Designing a minibinder for a UspA domain protein

The target is a UspA domain protein from Acidaminococcus.

Target sequence: MFKKFLVPIDGSQTSFRALETAADMAKAVGGELIVIHVVPSNKVNQLIVVGNKPVKDTSVKPTQIGKMVLDTAKDKLKDFAGAAEFDMEFGDAAEMAVTVAREKGADAIVIGKRGLSGVEEFLLGSVSSKVAQLSPVPVIIVK

Starting binder: MRREFRLEDLIVAIPDRSGRPTLFPLDDDTVMPFAPPDEDRSPSSLIRRALDLLERAVERLAQ

Modelled complex:
């Protein structure tokens, strides 16, 4: 029985719908959630912000955006009774989702059909398509 | 407002031995073929049936 669900989120409405669907699934089986946000590794801004001191307050850093995305997920899951873990990762979104799923022993990955860059209704986004191709576990794609 | 859970909003990708995923959409008939009309169709029941089906499919592909 599936018990541990990995949910990659990027702040898009579809990623939060995937999160809510995963919460419904975990609730139905008494399972738990691993929620991740992946910050692209090629963004120098995230490497310039060392420690807890911001470089300039007028710029929005990828890690600050990542924290906002994860804080929103925590709020959406405030009534979820099961175990939920929230992690920020760095790298390629699809590769990191698969890596974390393997490392944490996730039974499935629950992901939105499209992320922030997806526009076509019937096509998978680049991240969800790559996750489906690489994942060693079932991938539940939420439209 | 939060959307109601619906199986038709889901697409499932199951990896096979070749490393190519099999994609298939879900719906009530997929998870409850020939079910009686009074069968429980609550979201929690449908979820459990879908996940049980997926577990069986994964087991077949792991041989």
């Amino acid at each position: 029985m599936f018990k541990k669900f990995l949910v990659p989120i990027d702040g898009s409405q579809t990623s939060f719908r995937a999160l809510e669907t995963a919460a419904d699934m975990a609730k139905a089986v008494g399972g738990e959630l691993i929620v991740i946000h992946v910050v692209p590794s090629n963004k120098v801004n995230q490497l310039i912000v060392v420690g807890n001191k911001p470089v300039k307050d007028t710029s929005v850093k990828p890690t600050q955006i990542g924290k906002m995305v994860l804080d929103t997920a925590k709020d959406k899951l405030k009534d979820f009774a099961g175990a939920a873990e929230f992690d920020m990762e760095f790298g390629d979104a699809a590769e990191m989702a698969v890596t974390v799923a393997r490392e944490k022993g996730a039974d499935a990955i629950v992901i939105g059909k499209r992320g922030l860059s997806g526009v076509e209704e019937f096509l998978l986004g680049s991240v969800s398509s790559k996750v489906a191709q690489l994942s060693p576990v079932p991938v539940i794609i939420v439209k | 407002m939060r959307r109601e859970f619906r199986l038709e909003d889901l697409i499932v990708a199951i990896p096979d031995r070749s490393g190519r995923p099999t994609l298939f959409p879900l719906d009530d008939d997929t998870v409850m073929p020939f079910a009686p009309p009074d069968e429980d169709r609550s979201p929690s029941s449908l979820i459990r049936r879908a996940l049980d089906l997926l577990e069986r499919a994964v087991e077949r592909l792991a041989q």

All structures and effects on binding here are a prediction model's presumably reasonable guesses, not measurements.

Round 1 makes the replacement R3Y in the starting binder, the first parent. Loop residue R3 lies against target R17, positive beside positive. What does a neutral ring do there?

Prediction: The design scores level with the parent, and R3 stays. Tyrosine still touches target R17 and hydrogen-bonds to Q13 and, through its backbone, E20. The like charges apparently cost little.

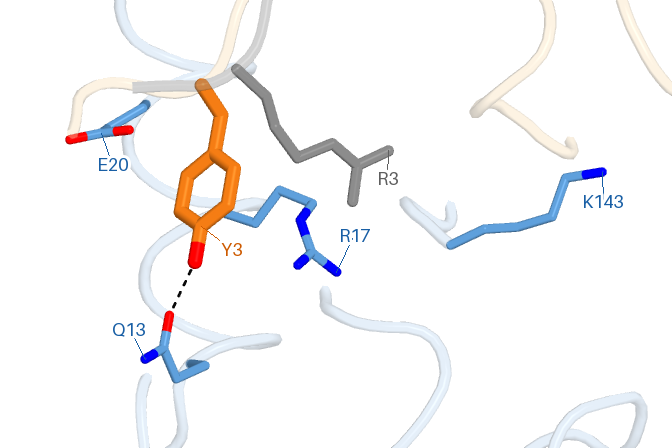
R3Y near target Q13, R17, E20 and K143, with the old side chain gray, the new one orange and target residues blue. Dashes in these pictures mark polar contacts in a single prediction; some don't hold up in repeat predictions, and the text doesn't count them.

Round 2 tries P15R in the binder's first strand, where proline rests on target P136 and V137. How does arginine compare?

Prediction: The modelled interface improves, making this the new parent. R15 contacts target L134 and hydrogen-bonds to the backbone of Q133 and L134. These bonds, which proline cannot donate, probably explain the gain.

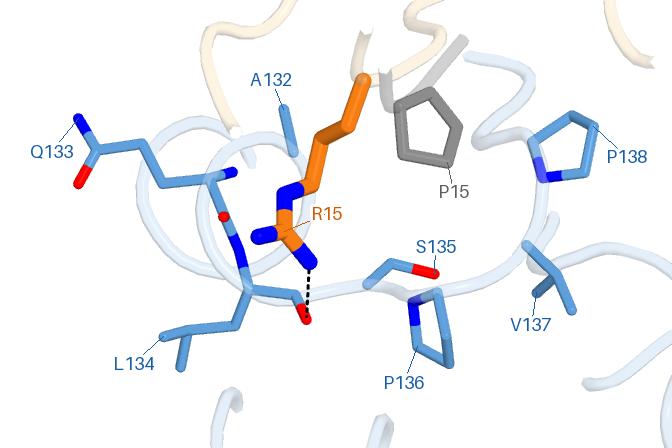
P15R beside the target stretch from A132 to P138.

Round 3 puts S44E in the binder's helix, where serine touches target A28. Does a longer, acidic side chain matter?

Prediction: Little changes, so S44 remains. Glutamate meets the same alanine, which offers no partner for its charge.

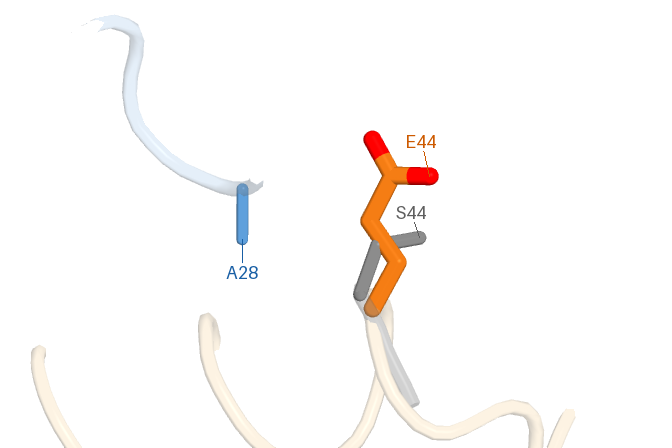
S44E next to target A28.

In round 4, E55V replaces a helix glutamate that hydrogen-bonds to the backbone of target M1. What follows when this position turns nonpolar?

Prediction: The design scores below the parent and is dropped. Valine touches target F2 but cannot form the hydrogen bond, a likely cost. Elsewhere, binder R2 loses target E20.

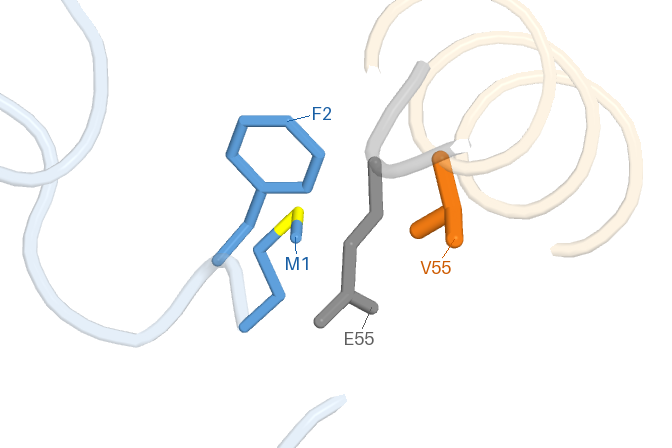
E55V with target M1 and F2.

Round 5 tests L51V, also in the helix. Leucine sits against the rings of target F2 and F5. How does a shorter side chain fare?

Prediction: The modelled interface deteriorates, and L51 is kept. Valine meets target M25 and V29 instead, suggesting that it is too short to reach the aromatic residues.

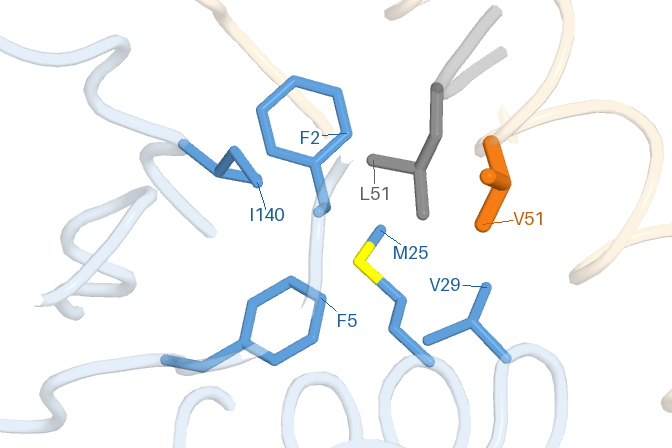
L51V among target F2, F5, M25, V29 and I140.

Round 6 brings L54A, one helical turn along, where leucine contacts target F2, P138 and I140. What does trimming it to a methyl group do?

Prediction: Alanine scores below leucine and is not adopted. It reaches only target F2, probably leaving this hydrophobic patch underfilled.

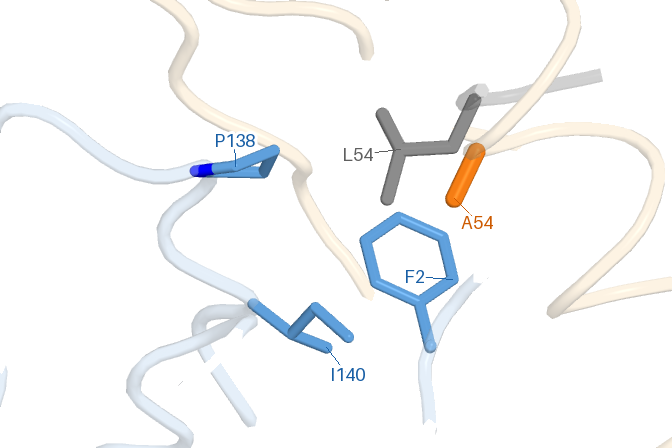
L54A facing target F2, P138 and I140.

Round 7 combines L10F+L23R. In the binder's first strand, L10 nestles against target M25, I140 and V142; in the second, L23 only grazes target I141. How does the pair fare?

Prediction: It scores far below the parent, and both are discarded. F10 touches target T21, M25 and V142 but not I140, while R23 contacts target L124 and hydrogen-bonds to S129. The ring may fit poorly, or the charge may be costly in nonpolar surroundings; the effects cannot be separated.

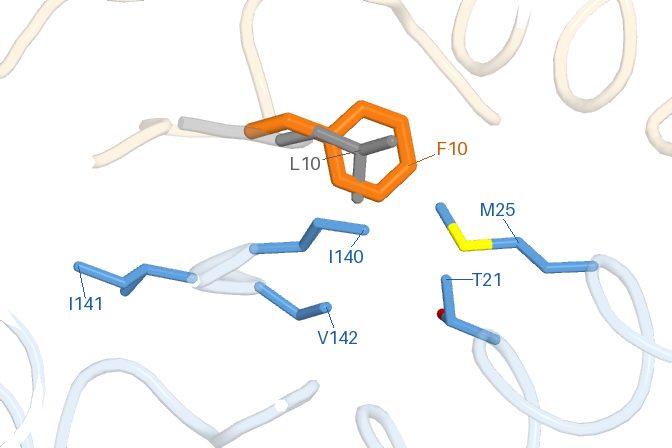
L10F among target T21, M25, I140, I141 and V142.

Round 8 makes G19L in the binder's second strand, where glycine scarcely brushes target Q133. What comes of adding a side chain?

Prediction: The modelled interface deteriorates sharply, so G19 stays. Leucine finds no lasting partner, and the contacts do not explain so large a drop. Perhaps the binder's fold needs a backbone shape that glycine adopts more easily.

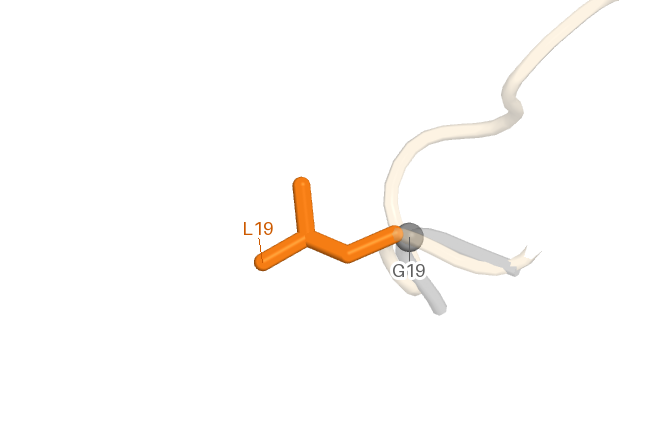
G19L, with no target residue close enough to be drawn.

Round 9 returns to the binder's loop with R3P. In this parent, R3 touches target R17 and hydrogen-bonds to the backbone of K143. How does a rigid residue do?

Prediction: It scores below the parent and is set aside. Proline holds no stable contact with the target. Since tyrosine is tolerated, the position seems to need reach or backbone freedom more than charge.

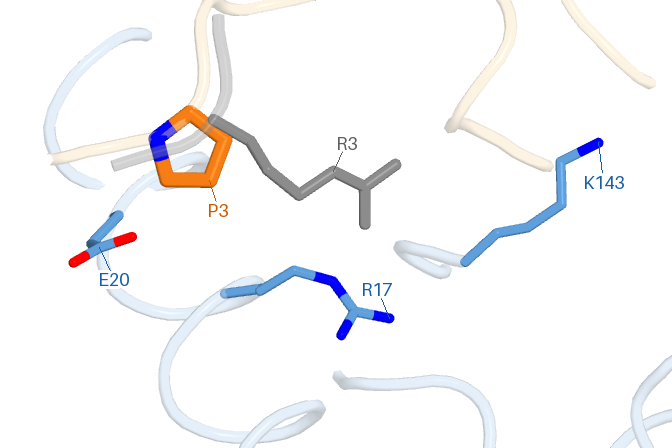
R3P near target R17, E20 and K143.

Round 10 tries R15K. Binder R15 leans on target L134 and bonds to the backbone of Q133 and L134. Does the kind of positive side chain matter?

Prediction: The two score about alike, and R15 is retained. Lysine touches target Q133 and hydrogen-bonds to the backbone of Q133, L134 and S135, so either long donor appears to serve.

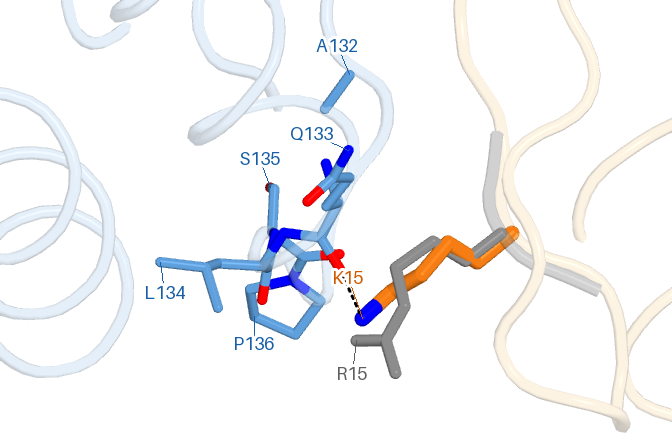
R15K beside target A132 through P136.

Round 11 joins F5Y+D52R. The binder's own F5, in the loop, rests on target T21, while helix residue D52 skims target M1. What do an added hydroxyl and a reversed charge bring?

Prediction: The modelled interface deteriorates, and neither is kept. Y5 hardly reaches target D24, R52 has no regular partner, and binder R2 loses target E20 and its salt bridge to D24. A displaced loop could be responsible, though neither replacement is tested alone.

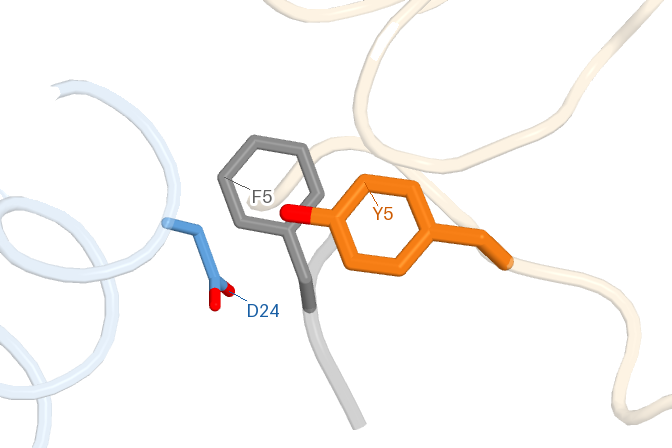
F5Y near target D24, with the old binder laid onto the new pose.

Round 12 makes E55D, shortening the binder glutamate that bonds to the backbone of target M1. What is the effect?

Prediction: The modelled interface holds steady, and the parent is unchanged. Aspartate keeps the hydrogen bond and touches target F2. Valine also touches F2, so the acidic group probably accounts for their difference.

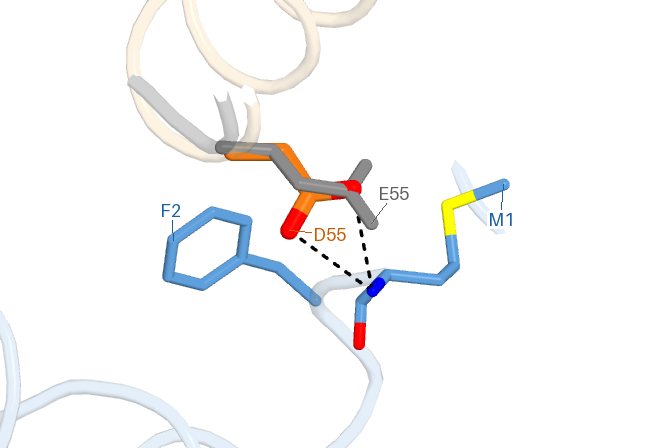
E55D with target M1 and F2.

Round 13 tests D9N+E55D. Binder loop residue D9 pairs backbone to backbone with target K143, and E55 bonds to target M1. How do the replacements fare together?

Prediction: They score above the parent, and both carry forward. N9 keeps the backbone pairing, D55 behaves as before, and binder I14 gains target P138. Because E55D alone is neutral, the gain points to D9N or the combination. Removing a charge near the target's terminal carboxylate might help, but position 9's contacts show no cause.

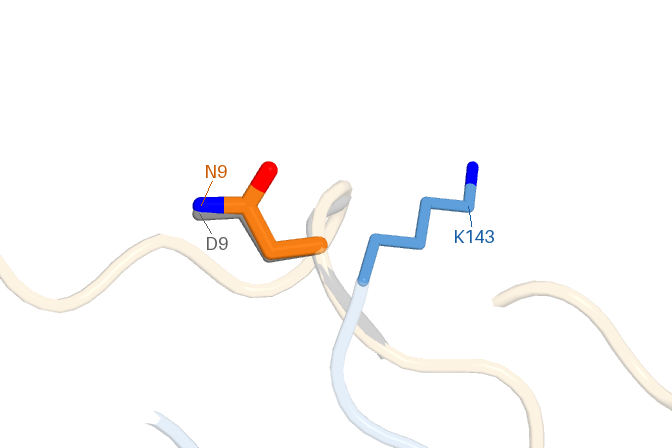
D9N beside target K143.

Round 14 introduces I47V where the binder's helix lies across target D24, M25 and A28. Does one carbon make a difference?

Prediction: Valine scores far below isoleucine, which stays. It touches the same residues, so its contacts leave the drop unexplained. Looser packing is plausible, and binder R15 also loses its hydrogen bond to target L134.

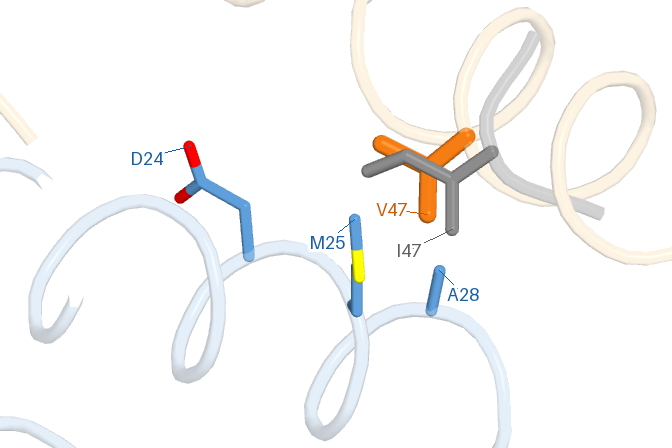
I47V against target D24, M25 and A28.

Round 15 pairs P21T+D55Y. Binder P21, in the second strand, lies on target A132 and Q133; D55 bonds to target M1 and touches F2. What happens with a hydroxyl-bearing residue at each site?

Prediction: The modelled interface deteriorates, and the parent stands. T21 hydrogen-bonds to the backbone of target A132, Y55 rests on target M1 and F2 without the hydrogen bond, and binder R15 loses target L134. Losing the acid may hurt, as with E55V, but P21T could also contribute.

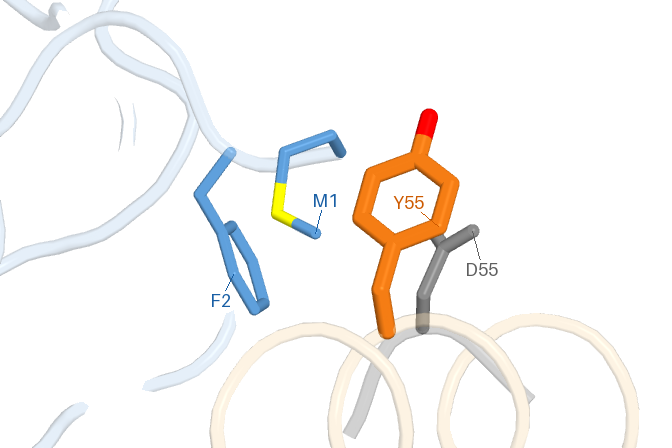
D55Y with target M1 and F2.

Round 16 places L7P in the binder's loop, where leucine has no persistent target contact. What does proline do here?

Prediction: The design scores far below the parent and is discarded. P7 has no steady partner either. Binder I14 and R15 lose packing against target P138 and L134, respectively, perhaps because proline distorts the approach to the first strand.

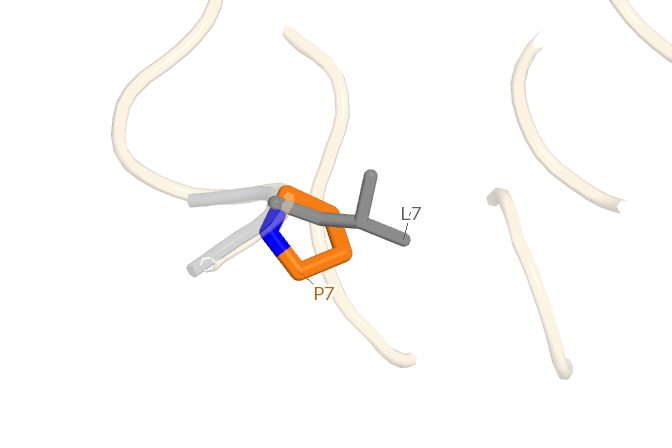
L7P, with no target residue near enough to show.

Round 17 tries L10N at the binder leucine that meets target M25, I140 and V142. How does a polar side chain of similar size compare?

Prediction: The modelled interface deteriorates greatly, and L10 remains. The binder can no longer be placed reliably, so its new contacts are unknown. Burying an amide among nonpolar side chains is probably costly.

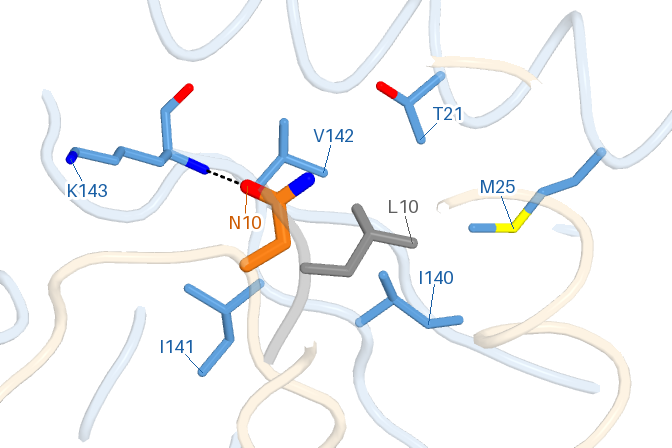
L10N with target T21, M25 and I140 through K143.

Round 18 combines I11L+L51H. Binder I11 pairs its strand backbone with target I141 and touches K143, while L51 contacts target F2 and F5. What is the result?

Prediction: The design scores on a par with the parent and is not adopted. L11 preserves isoleucine's contacts. H51 touches target F2, M25 and V29 and hydrogen-bonds to the M25 backbone. Unlike valine it still reaches F2, which may explain the tolerance, although the replacements could offset each other.

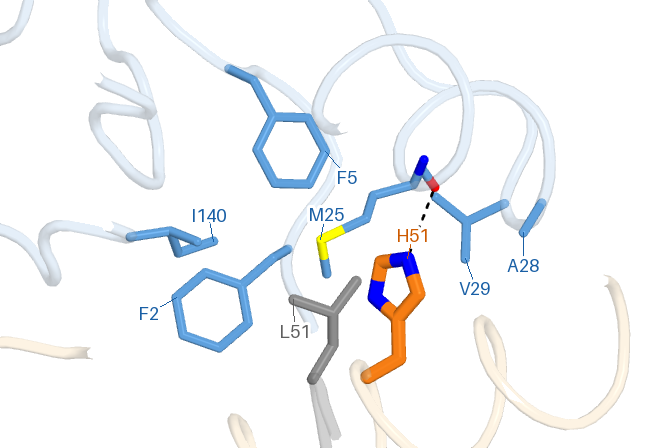
L51H among target F2, F5, M25, A28, V29 and I140.

Round 19 makes L54I. In this parent, L54 touches target F2 and I140. What does moving the side chain's branch do?

Prediction: Isoleucine scores above leucine and is kept. It holds those contacts and adds target P138, which binder I14 gives up. Taken with L54A, this suggests that the patch rewards both hydrophobic bulk and a particular shape.

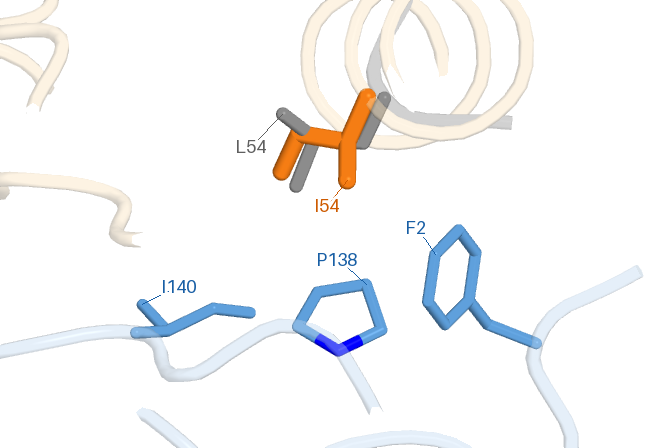
L54I facing target F2, P138 and I140.

The best design carries D9N+P15R+L54I+E55D. It scores far above the start, and its interface is predicted with confidence.

Final binder: MRREFRLENLIVAIRDRSGRPTLFPLDDDTVMPFAPPDEDRSPSSLIRRALDLIDRAVERLAQ

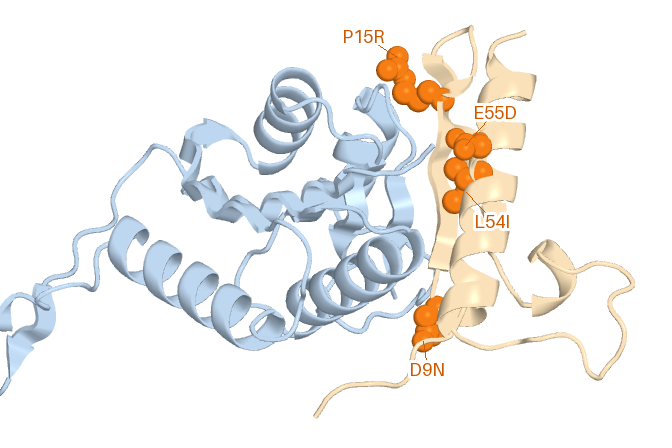
The whole final complex, with the target pale blue, the binder pale orange and side chains that differ from the start as orange spheres.

For this target, the predictions favor a binder whose positions 9, 11 and 13 pair through the backbone with target K143, I141 and V139. Closely fitted hydrophobic side chains complete the core: L10 on target I140 and V142, I47 on target D24, M25 and A28, I54 on target F2, P138 and I140, and a residue at 51 long enough to reach target F2.

Around that core, they favor arginine or lysine at binder position 15 to bond with the backbone of target Q133 and L134, an acid at 55 near target M1, and asparagine at 9, at least alongside D55. Positions 3 and 44 allow some latitude. The predictions argue against shrinking 47, 51 or 54, making 10 polar, putting proline at 3 or 7, or adding bulk at G19, even though positions 7 and 19 hardly meet the target.